Researcher: The target is a DUF86 domain-containing protein from an unclassified Wenzhouxiangella.

Target sequence: MNRSEIQKFQLEPAKRECELHLKRLDYAADKLAGLIPVDSAQWMELDEETIASIDQLLFRFVKLQDAVGRRLFPSILKVVEEWDETEPFIDKLNRLEKLGVLESAVQWSELRELRNRATHEYPDSPEQNAANLNLVFEALSELRQILETALKYSERYVSA

Starting minibinder: MEEKIKQLYKEFDESDRENPDVQFYHMYRLGKILKAEPGVSKEEAKEIFKELMEHIGESDSDLFSFLFGIYSGDSNY

The predicted pose of the binder on its target:
């Protein structure tokens, strides 16, 4: 697949998916902003509409990261001819950092750890659920910045 | 179940349908209806959920699995 085909069929669709998830994430975050931080007692008293907004926030937090890692980062590496399918993903992250697509591979790995923790349900621990929500909410600016940096880098390959 | 789903569609159609929070809330509510209904298989629930997603305009196929607590991600990124 040549560069033009990678841009059209991989990079641009990845950007569109990331932007959609970000938009939905921001809608949920705006609704929840006055609630955060939440403690365990408040967690137990949340109404259904608020729980649904929390579920959208968590869903989009997961989906945005997955889209960035599975689609956006690989598409950028392929466009700049730095993709090596045989490398472990940590080496791909280090290359993205070296290129300036990603400011910190360590920061990304920490966000992935939070994402994995946030997808675990703790039905018997409102303390853990509240703590995870607060941590996810604190991490939103980092996730937005990671996406912005990658998208800005990718603009070099979309201009006529 | 059928009557609850009909009412849900009516409430959504009369709501602020273009609002992403409203869209997600109604999909969340359908998930709760389907989980509470005895005798509905997971396959049946998925098809019913897919119909609402199409009606609302949501295309992310992972949403059903996420709301049913069966979504899992690979952490090797």
């Amino acid at each position: 697949m040549n560069r033009s085909e990678i841009q059209k069929f991989q990079l641009e669709p990845a950007k569109r998916e990331c932007e959609l998830h970000l938009k939905r994430l921001d809608y949920a975050a705006d609704k929840l902003a006055g609630l955060i931080p939440v403690d365990s007692a408040q967690w137990m008293e949340l109404d259904e509409e608020t729980i649904a907004s929390i579920d959208q926030l968590l869903f989009r937090f997961v989906k945005l990261q997955d889209a960035v890692g599975r689609r956006l980062f690989p598409s950028i590496l392929k466009v700049v001819e730095e993709w090596d399918e045989t490398e472990p993903f940590i080496d791909k992250l280090n290359r993205l950092e070296k290129l300036g697509v990603l400011e910190s591979a360590v920061q990304w790995s920490e966000l992935r750890e939070l994402r994995n923790r946030a997808t675990h349900e703790y039905p018997d621990s409102p303390e853990q659920n509240a703590a995870n929500l607060n941590l996810v909410f604190e991490a939103l600016s980092e996730l937005r910045q990671i996406l912005e940096t990658a998208l800005k880098y990718s603009e070099r390959y979309v201009s006529a | 179940m059928e009557e609850k789903i009909k009412q849900l569609y009516k409430e959504f159609d009369e709501s602020d349908r273009e609002n992403p929070d409203v869209q997600f809330y109604h999909m969340y509510r359908l998930g709760k209806i389907l989980k509470a209904e005895p005798g509905v298989s997971k396959e049946e629930a998925k098809e019913i959920f897919k119909e609402l997603m199409e009606h609302i305009g949501e295309s992310d196929s992972d949403l059903f699995s996420f709301l049913f607590g069966i979504y899992s991600g690979d952490s090797n990124y």

Modeller: All structures and binding outcomes here are computational predictions, not measurements.

Researcher: What happens with F24Y and Y28F in the binder's second helix, plus Y71P in a loop?

Modeller: The mutant is predicted to be strongly deleterious, with no reliable binding mode. In the baseline, F24 lies against target A52, D55, Q56 and F59, Y28 against target E48, I51 and A52, and Y71 hydrogen-bonds to target D66. Any of the three mutations could be responsible.

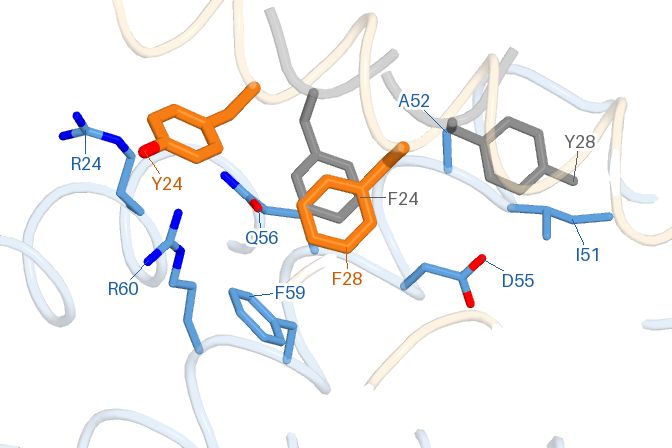
Y28F and F24Y near target I51, A52, Q56 and F59, with old side chains gray, new ones orange and target residues blue. These views use one predicted model apiece and draw its polar contacts as dashes; a bond that most other predictions lack is treated as absent in the text.

Researcher: And Y71F alone?

Modeller: The prediction is strongly deleterious. Without the hydroxyl, the bond to target D66 goes, as does packing on target V62. The binder shifts, and its E58 loses a salt bridge to target R60. The hydroxyl may help position this design.

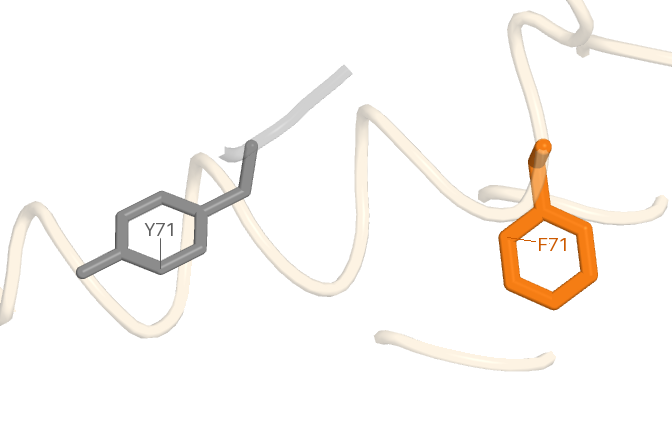
Y71F, with the old binder laid onto the new pose and no target residue near enough to draw.

Researcher: What about D21Y, F24T and D60Y?

Modeller: They are predicted to be highly deleterious, leaving the binder's placement uncertain. Binder D21 originally touches target Y27, and loop residue D60 pairs with target K63. Losing that charge pair or the broad F24 ring could each be costly.

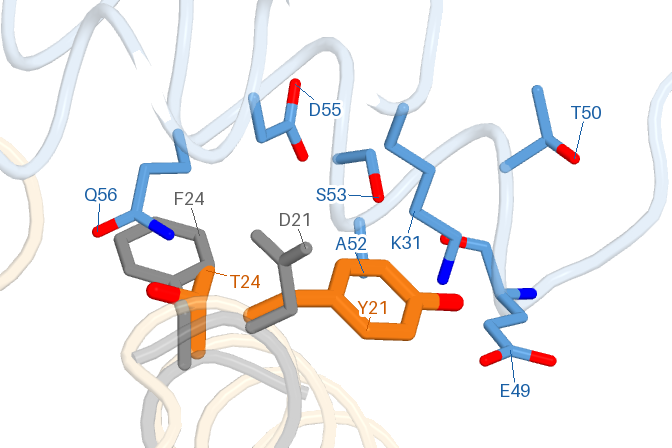
D21Y and F24T on the earlier pose, near target K31, A52 and Q56.

Researcher: Next, L63V in the fourth helix with D74Y in a loop?

Modeller: This pair is also predicted to be strongly deleterious, and no dependable complex emerges. In the baseline, L63 rests on target F59 and the D74 backbone bonds to target R112. Valine suits helices less well than leucine, but its effect is not isolated.

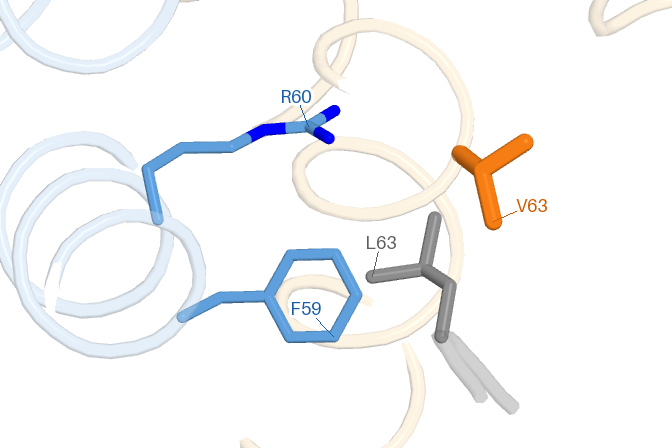
L63V on the earlier pose, beside target F59 and R60.

Researcher: Does D62E, in that same helix, change anything?

Modeller: It is predicted to be deleterious. Glutamate keeps the salt bridge to target K63, but stops packing on target F59 and approaches the negative target D66. The shorter aspartate probably reaches the lysine with less repulsion.

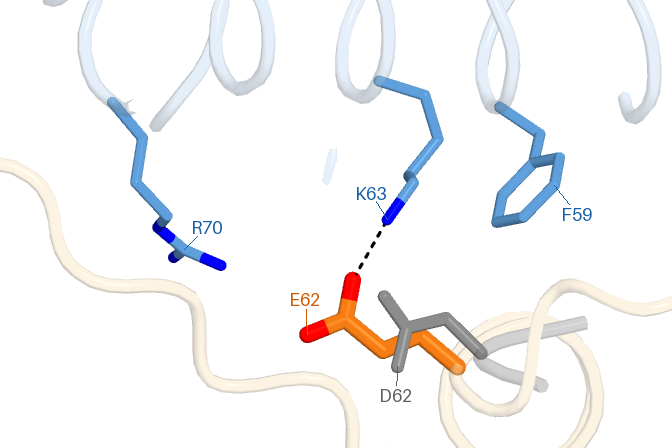
D62E with target F59, K63 and R70.

Researcher: How about L63A?

Modeller: L63A is predicted to be beneficial and joins the baseline. Alanine still touches target F59, while binder D60 gains a hydrogen bond to target H21 and the binder's P20 backbone gains one to target Q56. A small, helix-friendly residue may let its surroundings settle closer.

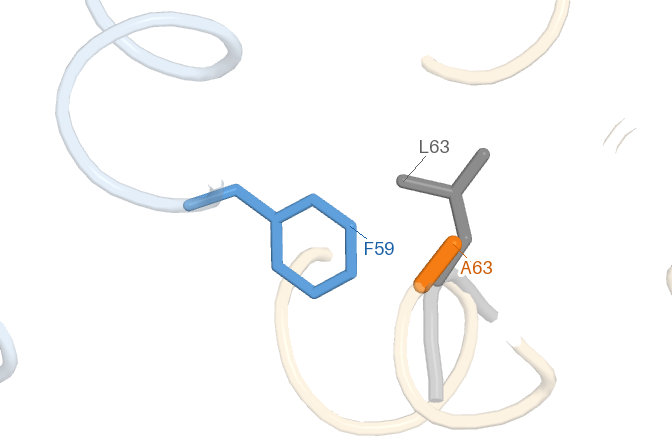
L63A beside target F59.

Researcher: What do H26Y in the second helix and G73S in a loop do?

Modeller: Together they are predicted to be severely deleterious, with no convincing docked arrangement. Binder H26 has no consistent target partner and G73 only grazes target D66 and R115, so the contacts do not explain this.

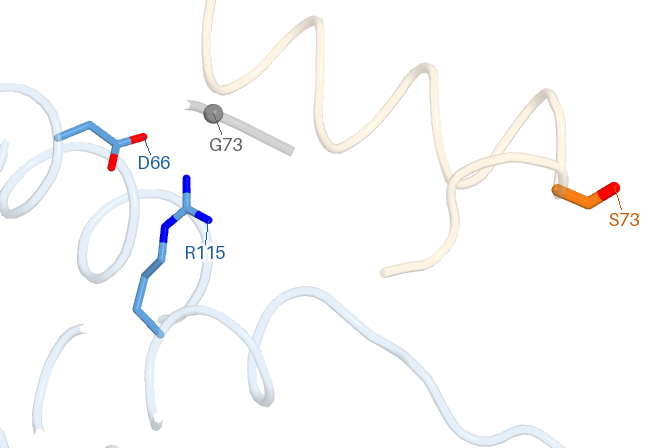
G73S on the earlier pose, near target D66 and R115.

Researcher: And P20W with F24S?

Modeller: A strongly deleterious effect is predicted, and the binding mode is unresolved. Binder P20 normally nestles against target R24 and Y27. Tryptophan may crowd that spot, while serine cannot cover target F59 as the F24 ring does.

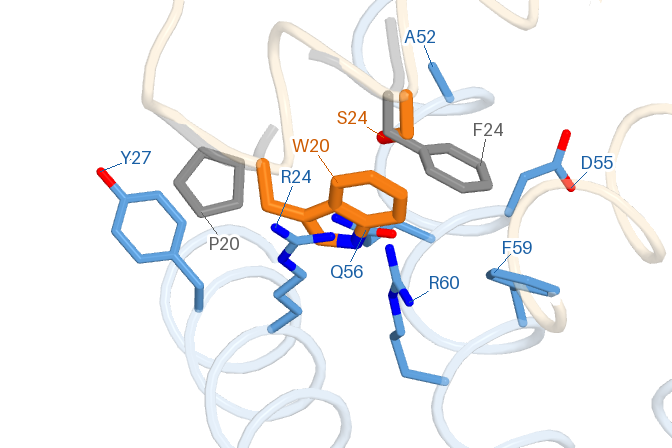
F24S and P20W on the earlier pose, near target R24, Y27 and F59.

Researcher: What about G73E?

Modeller: That is predicted to be strongly deleterious, with no trustworthy placement. Glutamate would bring bulk and negative charge near target D66, which may outweigh any attraction to target R115.

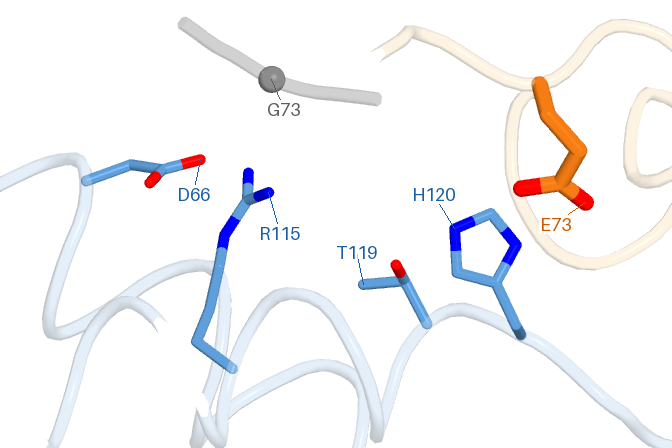
G73E on the earlier pose, near target D66, R115, T119 and H120.

Researcher: Suppose we combine D21N, A63L and Y71F?

Modeller: The combination is predicted to be deleterious. Binder N21 adds hydrogen bonds to the backbone of target Y27 and A28. However, F71 packs on target F59 and V62 without bonding to D66, and binder D60 loses target H21. That last loss fits the reversal of L63A.

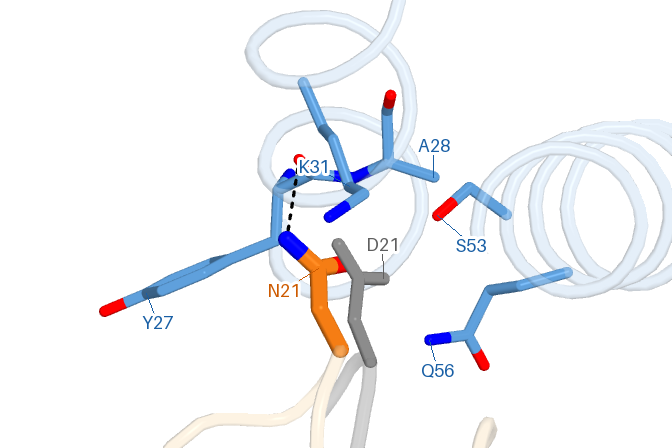
D21N near target Y27, A28 and K31.

Researcher: And Y71F with its loop neighbour N76D?

Modeller: The pair is predicted to be very deleterious, and the complex is poorly defined. Binder N76 only brushes target F89. Removing the Y71 hydroxyl is a plausible cause, given the earlier single mutant, though the added charge may contribute.

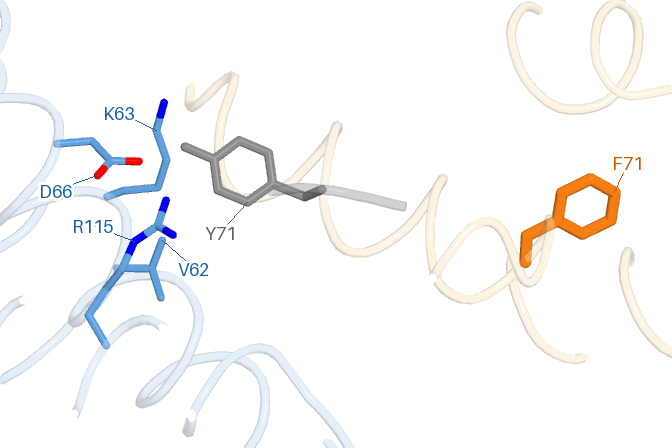
Y71F on the earlier pose, near target V62, K63, D66 and R115.

Researcher: What of D21E with L67H in the fourth helix?

Modeller: Their predicted effect is strongly deleterious. Binder E21 leaves target Y27 for A28, K31 and S53, and binder N19 loses Y27 too. Histidine gives up the contact L67 makes with target D55. The new contacts apparently cannot offset these losses.

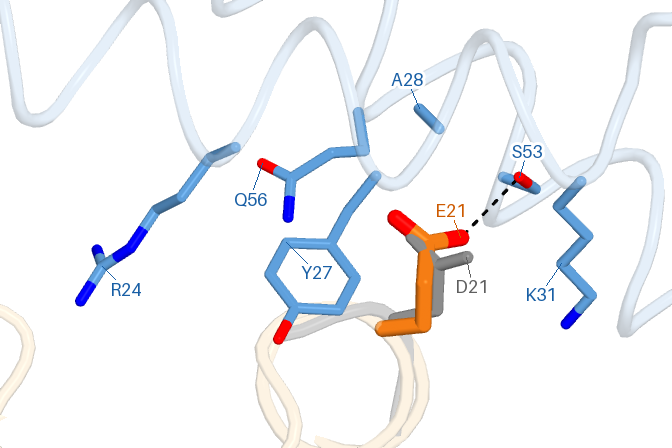
D21E near target Y27, A28, K31 and S53.

Researcher: How do D21N, F68Y and G73S fare?

Modeller: This mutant is predicted to be beneficial and becomes the baseline. The N21 amide can donate hydrogen bonds, unlike charged aspartate, and engages the backbone of target Y27 and A28. The S73 backbone bonds to target R115, while Y68, in the fourth helix, makes no lasting target contact. No single mutation can take the credit. Binder Y71 loses its bond to target D66, so that bond seems dispensable here.

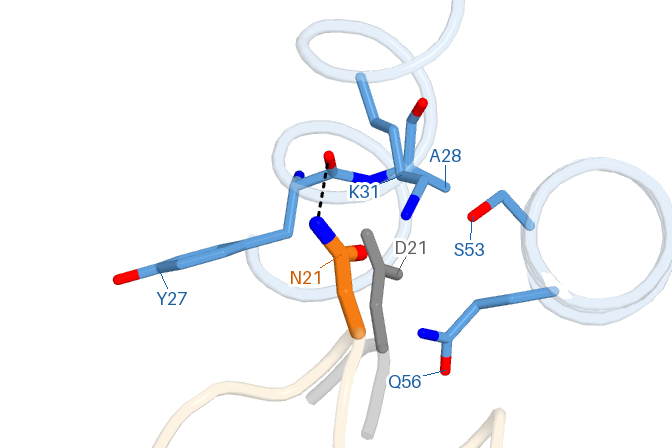
D21N with target Y27, A28, K31, S53 and Q56.

Researcher: Next, Y28R, F66S and L67A?

Modeller: They are predicted to be highly deleterious, with no credible binding mode. In the baseline, Y28 packs on and hydrogen-bonds to target E48, while F66, in the fourth helix, covers target D55, L58 and F59 alongside L67. Much nonpolar surface disappears at once.

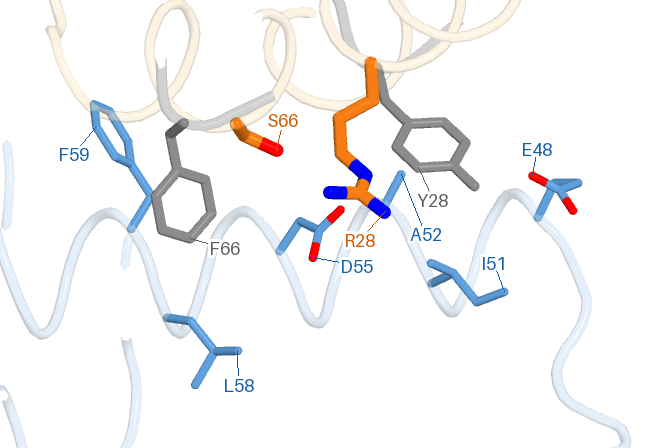
Y28R and F66S on the earlier pose, near target E48, I51, L58 and F59.

Researcher: What about F24L with F66L?

Modeller: The prediction is again strongly deleterious, with the binder's position unsettled. Both rings contact target D55 and F59 in the baseline. Leucine is hydrophobic too, but may lack the reach and flat face this patch needs.

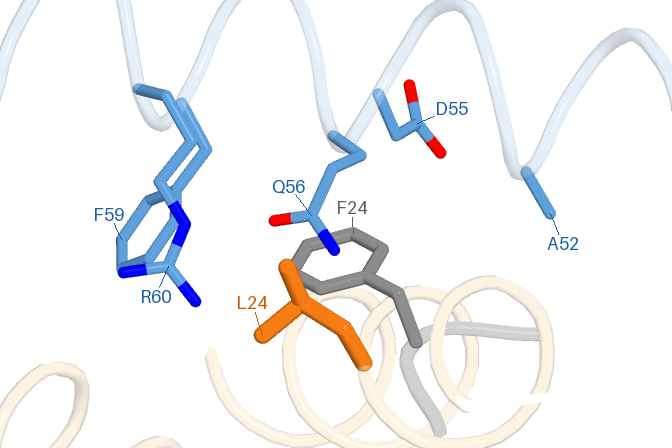
F24L near target A52, D55, Q56 and F59.

Researcher: And N21V, with E58D in a loop and Y77L at the C-terminus?

Modeller: This set is predicted to be strongly deleterious. Valine loses the bonds to the target's Y27 and A28 backbone. The shorter D58 keeps a salt bridge to target R24 but loses R60. Binder L77 finds target K92, L93 and W108 but abandons the tyrosine's bond to target R70. Lost polar contacts may outweigh the new packing.

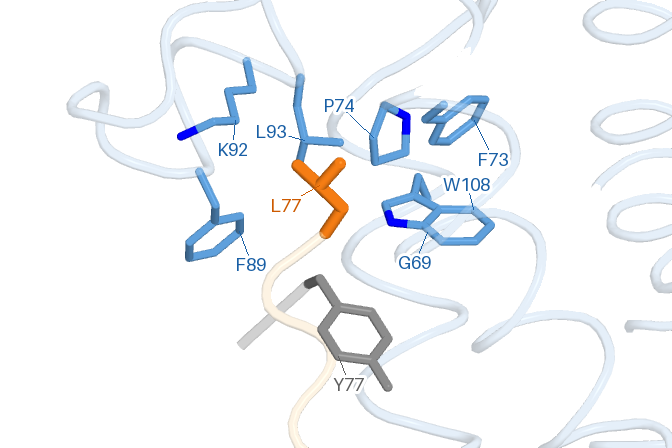
Y77L near target F89, K92, L93 and W108.

Researcher: What happens with S65D in the fourth helix and I70G in the following loop?

Modeller: These are predicted to be beneficial, and both enter the baseline. Neither position holds a steady target contact, before or after. The binder's Y77 backbone switches its bond from target R112 to R115. Glycine might let the tail rearrange, but the contacts leave the gain unexplained.

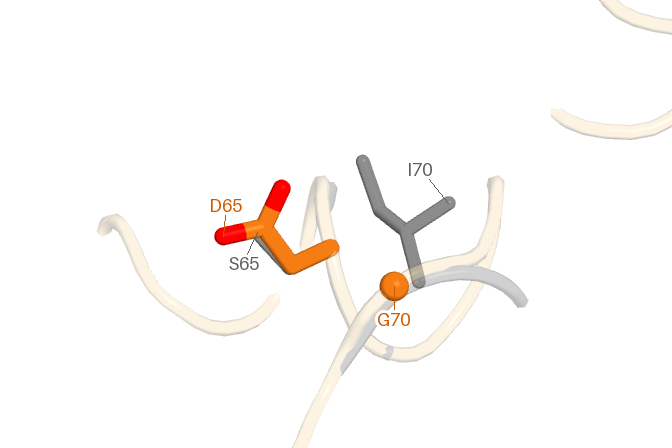
S65D and I70G, with no target residue near enough to draw.

Researcher: How about N19M, N21L and Y28R?

Modeller: A severely deleterious result is predicted, without a well-defined complex. Binder N19, in a loop, and N21 both lie against target Y27 in the baseline. Leucine cannot make the N21 amide's bonds, and arginine, though complementary to target E48, may pack poorly on I51 and A52.

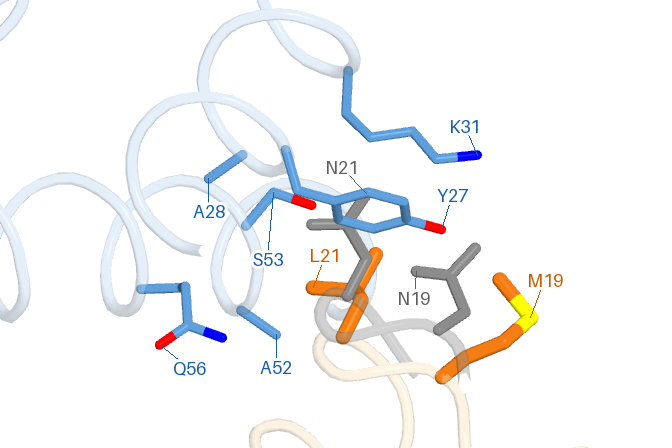
N21L and N19M near target Y27, A28 and K31.

Researcher: And F66L alone?

Modeller: It is predicted to be strongly deleterious, with no reliable placement. Phenylalanine spans target D55, L58 and F59, and this single mutation suggests that hydrophobicity alone cannot replace its ring.

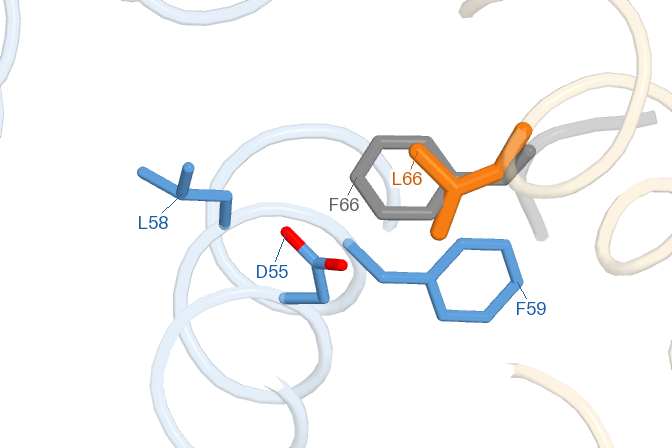
F66L with target D55, L58 and F59.

Researcher: Which design is best overall?

Modeller: The one carrying D21N, L63A, S65D, F68Y, I70G and G73S, whose predicted binding is far better than the start's, with a confidently modelled interface.

Final sequence: MEEKIKQLYKEFDESDRENPNVQFYHMYRLGKILKAEPGVSKEEAKEIFKELMEHIGESDSDAFDFLYGGYSSDSNY

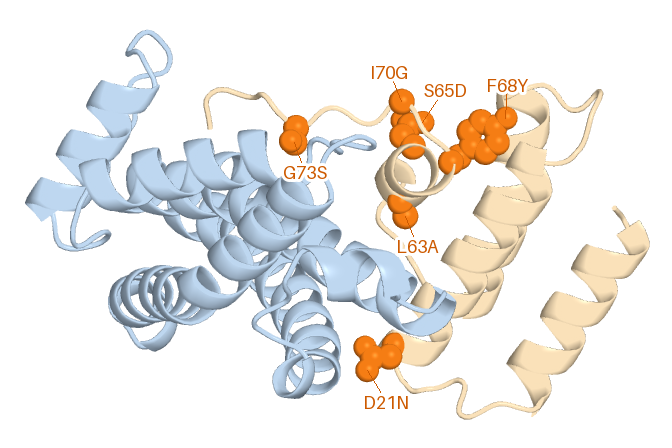
The final complex, target pale blue and binder pale orange, with side chains that differ from the start as orange spheres.

Researcher: What does this target want from a binder?

Modeller: The predictions favor aromatic rings at binder positions 24 and 66 around target F59, with a small alanine at 63. They favor tyrosine at 28 against target E48, I51 and A52, and at 71 against target V62. Evidence is most direct for 63, 66 and 71, since 24 and 28 only change alongside other positions.

Around that core, the best design pairs binder D60 and D62 with target K63, E58 with target R24 and R60, and K32 with target E48. Binder P20 and N21 meet target Y27, a small S73 bonds to target T119, and Y77 lies on target R70 and F89. The predictions argue against shrinking the core rings, removing the hydroxyl at 71, or placing glutamate at 62 or 73, near target D66.